Substitutions in a minibinder against NATD1

The target is protein NATD1 from mosquitoes (Culicidae).

Target sequence: MFPVSQVLSRSRYLTRLAKAEMCSGVLQIGHDPTQAEFSVHLNESKAFLSYRLDRKARVLSLDHTEVPAVFQGKGVGKKLVEAALQHAMQEDLKVKIYCDFALKYYRDNEAQLAGKIEYVPE

Starting binder, the first template: SIEEEAIREVDRILEAFWEDVRRGDSDAEPKVMLSAWRIERLAREHGSERLLRIAAILKAFKNVAYRLIRAGEFTEEVYRELKEEVLEQARRA

A model of the two together, with the target as the first chain:
Amino acid sequence: MFPVSQVLSRSRYLTRLAKAEMCSGVLQIGHDPTQAEFSVHLNESKAFLSYRLDRKARVLSLDHTEVPAVFQGKGVGKKLVEAALQHAMQEDLKVKIYCDFALKYYRDNEAQLAGKIEYVPE
Amino acid sequence: SIEEEAIREVDRILEAFWEDVRRGDSDAEPKVMLSAWRIERLAREHGSERLLRIAAILKAFKNVAYRLIRAGEFTEEVYRELKEEVLEQARRA
């Protein structure tokens, strides 16, 4: 059974290769507020960090991170967490963390983040 | 034993998770992660490799459940099958 993305025509395959070459060497972190997600794409693969935003409490909860093997060793999990924390700083949001990637990043960088991020322990 | 107590606790954690999911409680997955971290702390305090493996099994469950819930495929039948697998793995951990 093929994923929908893999039924693409040969012409579309060539277009995707061209777009990948234009973006090669730069991994861009995207933010989709509708999906509540920070993500990066490499060819047909996607790494992402999902969050919840409580606007009334002004809390950004970092809930789930997935980094497929093709992204391993490229620092993508770190970049996703950094993007989410930067967003919290820009929007003056408190941060709750419920995933291992983000928690490890926070613990490893706690001194640098002190005073910049209001982390809410559970 | 502490490991046998942990397996009974996993049973309770999973039943509470199923109830949270049925209610649409958005804290369902976070609560499972907090519980897994609590078991990890207990493992470190007691030097128990089995408790570390039990916590990892619970985290793996949360990751699978996350995907199935978003895909609309996390039915009670699927939950019950996954729960039995978690408990079986935890008993053998």

All structures and binding outcomes here are computed predictions, not measurements.

1. Q: Is p.Pro30Arg expected to improve, impair or maintain binding? A: It likely impairs it. Binder Pro30, in helix 2, rests against target Tyr98, and with arginine the complex cannot be modelled reliably. A long, charged side chain may suit this aromatic surface less well than proline's compact ring. The template stays.

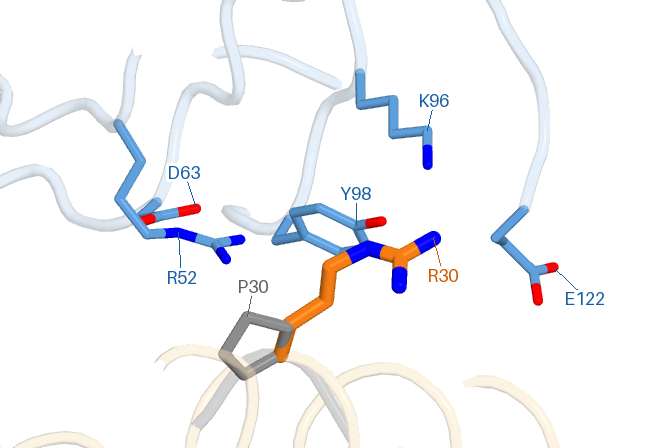
Close-up of p.Pro30Arg on the template's pose, with the old side chain gray, the new one orange, and target Arg52, Asp63, Lys96, Tyr98 and Glu122 blue. These views use one predicted model apiece and draw its polar contacts as dashes; the description keeps to bonds found in a majority of the models.

2. Q: Does p.Ser26Gln reduce predicted affinity? A: No, it seems to increase it. Serine and glutamine at this binder loop position both only graze target Arg52, so the contacts do not explain the gain. This mutant becomes the template.

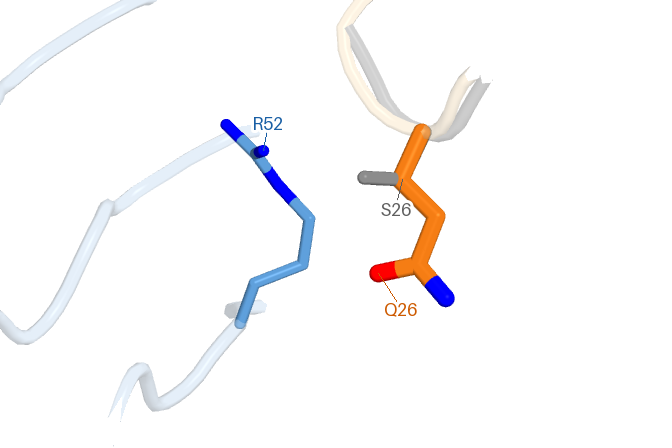
The p.Ser26Gln site with target Arg52, in the mutant's pose.

3. Q: Is the p.Asn63Asp mutant predicted to bind more tightly than the template? A: No, far less tightly. Binder Asn63, in helix 3, lies against target His64, and the mutant finds no dependable placement. Aspartate is nearly the same shape, so the likely trouble is its negative charge or the missing amide. Asn63 stays.

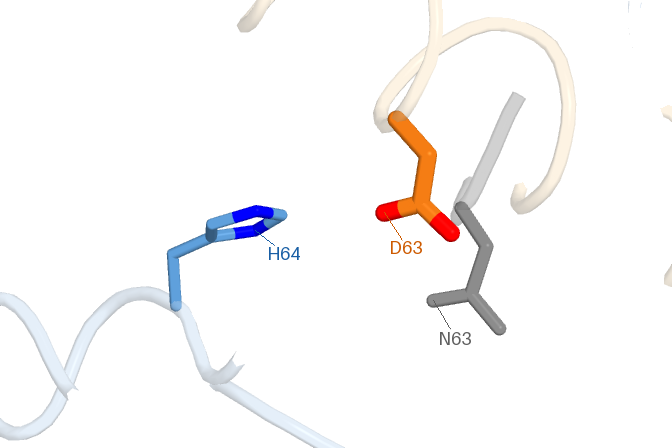
The p.Asn63Asp site with target His64.

4. Q: Is p.Asp27Leu worth synthesizing for tighter binding? A: Probably not; predicted binding looks unchanged. Binder Asp27, in helix 2, forms a salt bridge with target Arg52. Leucine hardly reaches that arginine, but binder Gln26 now settles against it, perhaps offsetting the loss. The template keeps Asp27.

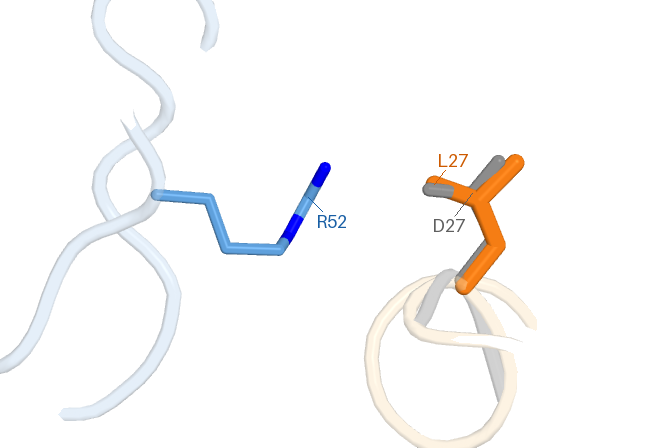
The p.Asp27Leu site with target Arg52.

5. Q: Is p.Tyr66Leu a good or bad idea for binding? A: A bad one; predicted binding drops sharply. Binder Tyr66, in helix 3, packs against target Phe48 and His64 and hydrogen-bonds to target Ser50. Leucine has neither the aromatic ring nor the hydroxyl, which may be why no convincing pose emerges. Tyr66 stays.

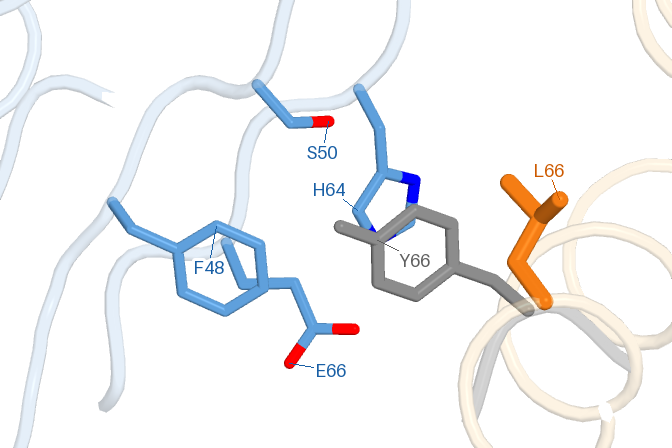
A view of p.Tyr66Leu on the template's pose, with target Phe48, Ser50, His64 and Glu66.

6. Q: Is p.Pro30Tyr expected to improve, impair or maintain binding? A: It likely impairs it severely. An aromatic ring could in principle stack on target Tyr98, but replacing proline leaves the binder's placement uncertain. Tyrosine may be too bulky here, and it is not kept.

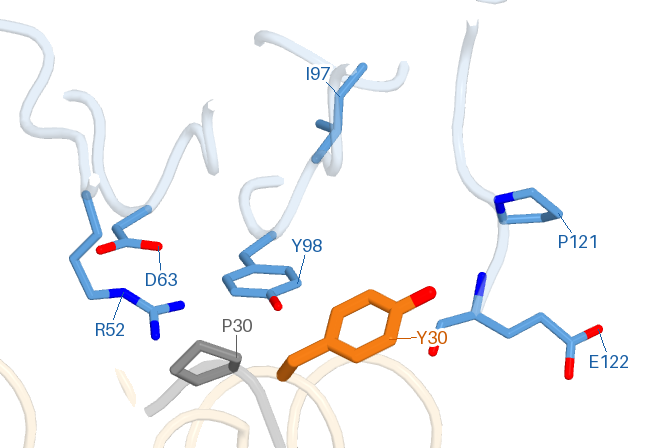
The p.Pro30Tyr site with target Arg52, Asp63, Ile97, Tyr98, Pro121 and Glu122.

7. Q: Does p.Arg67Asn reduce predicted affinity? A: Yes, it seems to decrease it greatly. Binder Arg67, in helix 3, forms a salt bridge with target Glu66, whereas the mutant has no trustworthy pose. Asparagine, short and neutral, may be unable to engage the glutamate. The template is unchanged.

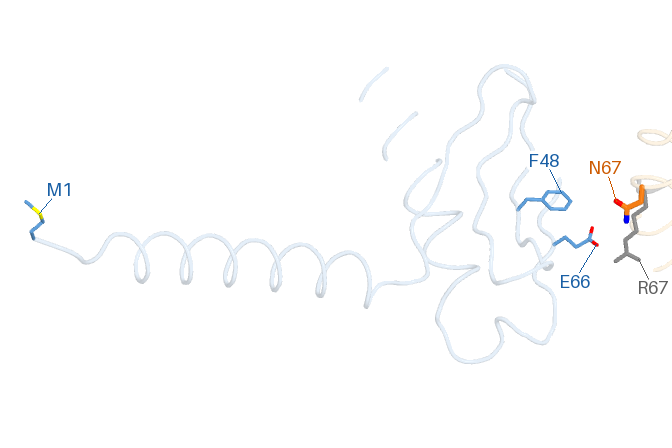
The p.Arg67Asn site with target Met1, Phe48 and Glu66.

8. Q: Is the p.Glu85Gln mutant predicted to bind more tightly than the template? A: Yes, more tightly. Neither residue at this position in binder helix 4 makes lasting contact with the target. Removing a negative charge might act at a distance, but the contacts offer no explanation. The template now carries Gln26 and Gln85.

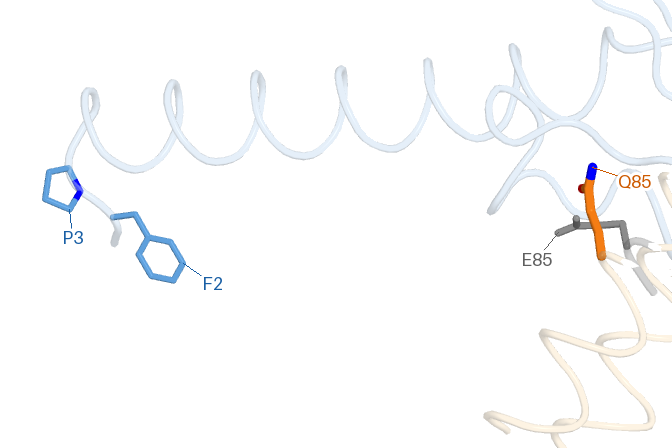
The p.Glu85Gln site with target Phe2 and Pro3.

9. Q: Is p.Gln26Ser worth synthesizing for tighter binding? A: Probably not; computed binding looks about the same. Serine, like glutamine, only brushes target Arg52, while the pose shifts and binder Lys59 loses its packing against target Asp100. Since this reverses mutant 2 at no clear cost, glutamine's advantage may depend on the surrounding sequence. Gln26 stays.

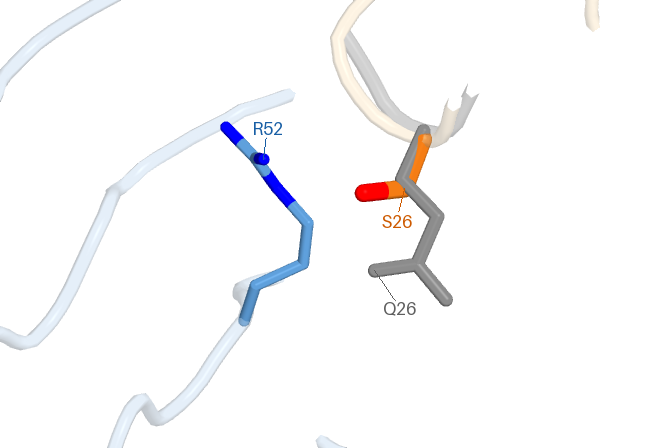
The p.Gln26Ser site with target Arg52.

10. Q: With Gln85 in place, is p.Pro30Tyr a good or bad idea? A: A bad one; modelled binding falls steeply. Proline's contact with target Tyr98 again gives way to an uncertain pose, so the change in helix 4 does not make tyrosine acceptable. Pro30 stays.

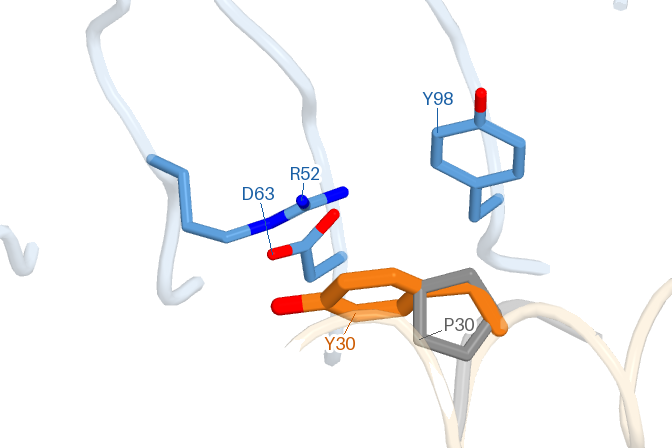
A view of p.Pro30Tyr on the template's pose, with target Arg52, Asp63 and Tyr98.

11. Q: Is p.Leu34Arg expected to improve, impair or maintain binding? A: It likely impairs it greatly. Both residues at this position in binder helix 2 pack against target Tyr98 and Glu122, and binder Trp37 even gains contact with Glu122, so contacts alone do not explain the loss. Arginine makes no salt bridge here, and partly burying its charge may be costly. Leu34 stays.

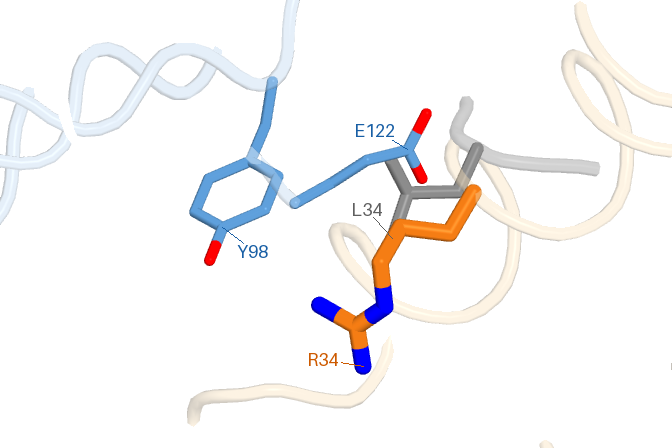
The p.Leu34Arg site with target Tyr98 and Glu122.

12. Q: Does p.Gln26Leu reduce predicted affinity? A: Yes, it seems to fall a long way. Contact with target Arg52 remains marginal, binder Tyr66 gains packing against target Ser50, and binder Lys59 loses packing against target Asp100. Mutant 9 tolerates that same loss, so the cause is unclear, though the loop may prefer a polar residue. Gln26 stays.

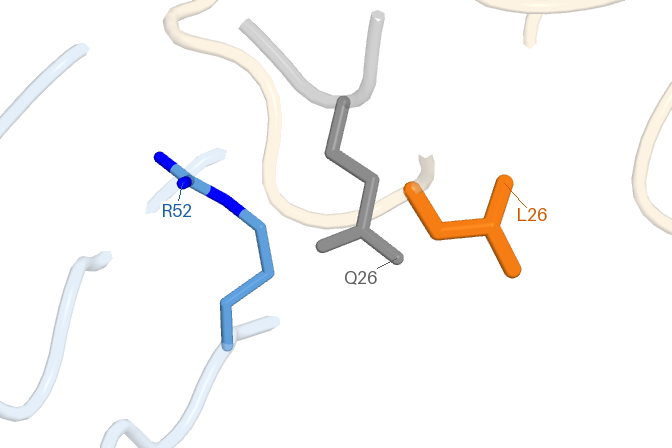
The p.Gln26Leu site with target Arg52.

13. Q: Is the p.Pro30Asn mutant predicted to bind more tightly than the template? A: No, much less tightly. Without proline against target Tyr98, the binder cannot be placed with confidence. Asparagine is fairly small, so bulk alone seems not to explain this position. Proline's nonpolar ring or its backbone rigidity may matter, and it is retained.

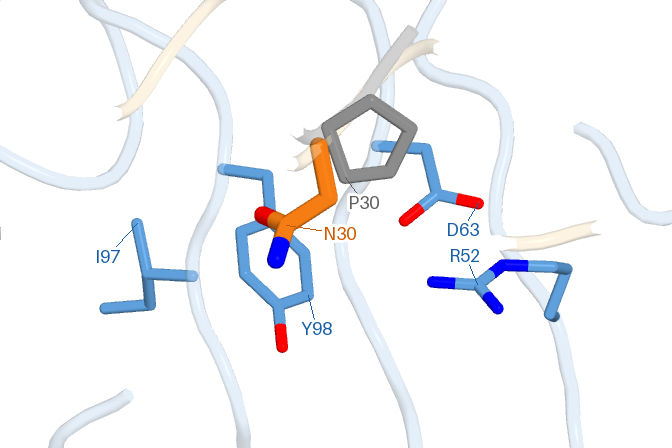
A view of p.Pro30Asn on the template's pose, with target Arg52, Asp63, Ile97 and Tyr98.

14. Q: Is p.Arg67His worth synthesizing for tighter binding? A: Yes, likely so; the predicted gain is large. Histidine replaces the salt bridge to target Glu66 with a hydrogen bond and packing against the same residue. The pose shifts, binder Gln26 gains a backbone hydrogen bond with target Arg52, and binder Lys59 loses packing against target Asp100 but keeps their salt bridge. The polar ring may allow a close fit that neither arginine nor asparagine achieves. His67 joins Gln26 and Gln85 in the template.

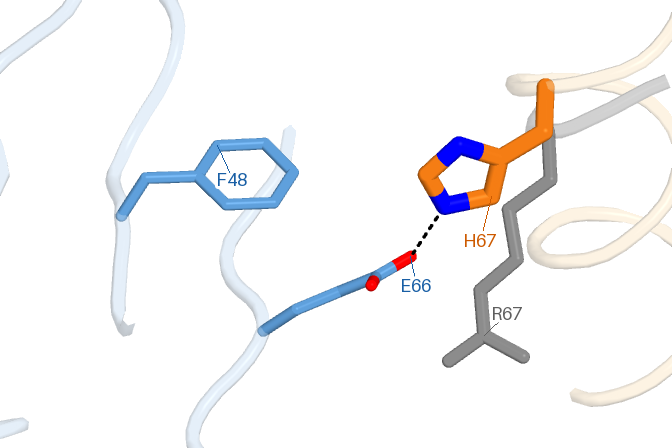
The p.Arg67His site with target Phe48 and Glu66.

15. Q: Is p.Lys59Gln a good or bad idea for binding? A: A bad one; predicted binding drops heavily. The salt bridge from binder Lys59, in helix 3, to target Asp100 dwindles to a glancing contact. The pose shifts, and binder Gln26 loses its backbone hydrogen bond with target Arg52. The charge pair probably helps hold the binder in position. Lys59 stays.

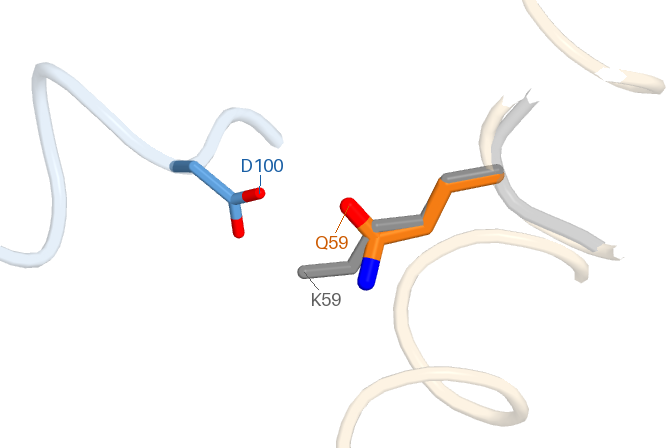
The p.Lys59Gln site with target Asp100, in the mutant's pose.

16. Q: With His67 in place, is p.Pro30Tyr expected to improve, impair or maintain binding? A: It likely impairs it severely. This time tyrosine does lie against target Tyr98, as proline does, but the binder shifts. Keeping the same partner apparently does not preserve the fit. Pro30 stays.

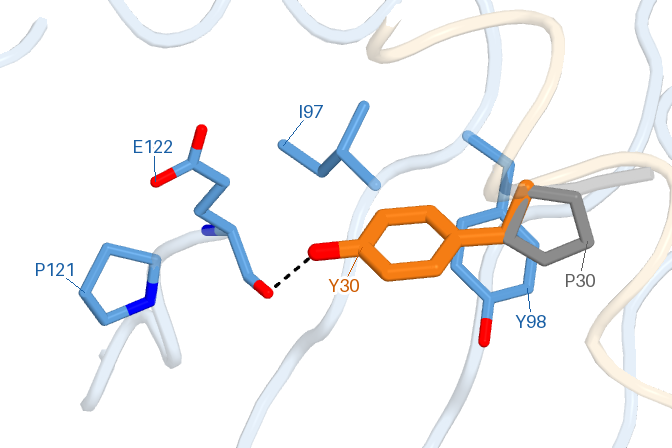
The p.Pro30Tyr site in the mutant's pose, with target Ile97, Tyr98, Pro121 and Glu122.

The best design overall is mutant 14, p.Ser26Gln + p.Arg67His + p.Glu85Gln, which is predicted to bind far better than the starting binder and has a confidently modelled interface.

Final sequence: SIEEEAIREVDRILEAFWEDVRRGDQDAEPKVMLSAWRIERLAREHGSERLLRIAAILKAFKNVAYHLIRAGEFTEEVYRELKEQVLEQARRA

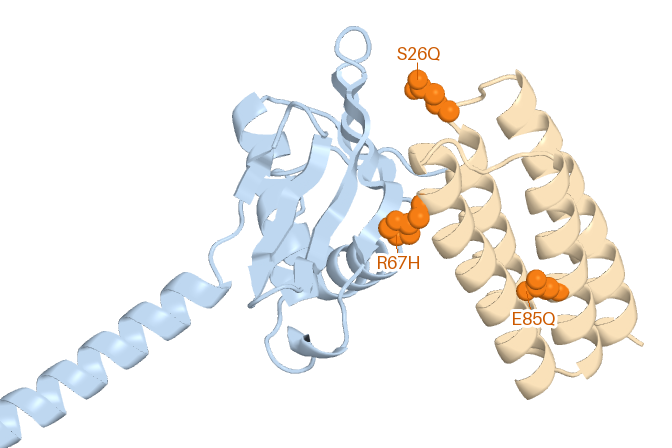
The whole final complex, with the target pale blue, the binder pale orange and the side chains that differ from the start as orange spheres.

What does NATD1 want from a binder? In helix 2, the predictions favor a nonpolar face, with binder Pro30, Met33, Leu34 and Trp37 gathered around target Tyr98. Trp37 also contacts target Ile97, Cys99 and Leu103 and hydrogen-bonds to Asp100, although neither it nor Met33 is tested by substitution.

In helix 3, they favor a positive Lys59 facing target Asp100, a neutral Asn63 against target His64, an aromatic Tyr66 spanning target Phe48, Ser50 and His64, and a hydrogen-bonding His67 ring at target Glu66. Elsewhere in the binder they favor polar Gln26 and, for unclear reasons, Gln85, while Asp27's salt bridge appears replaceable where tested.

The predictions argue against replacing binder Pro30 with arginine, tyrosine or asparagine, and against arginine at 34, glutamine at 59, aspartate at 63, asparagine at 67, or leucine at 26 or 66.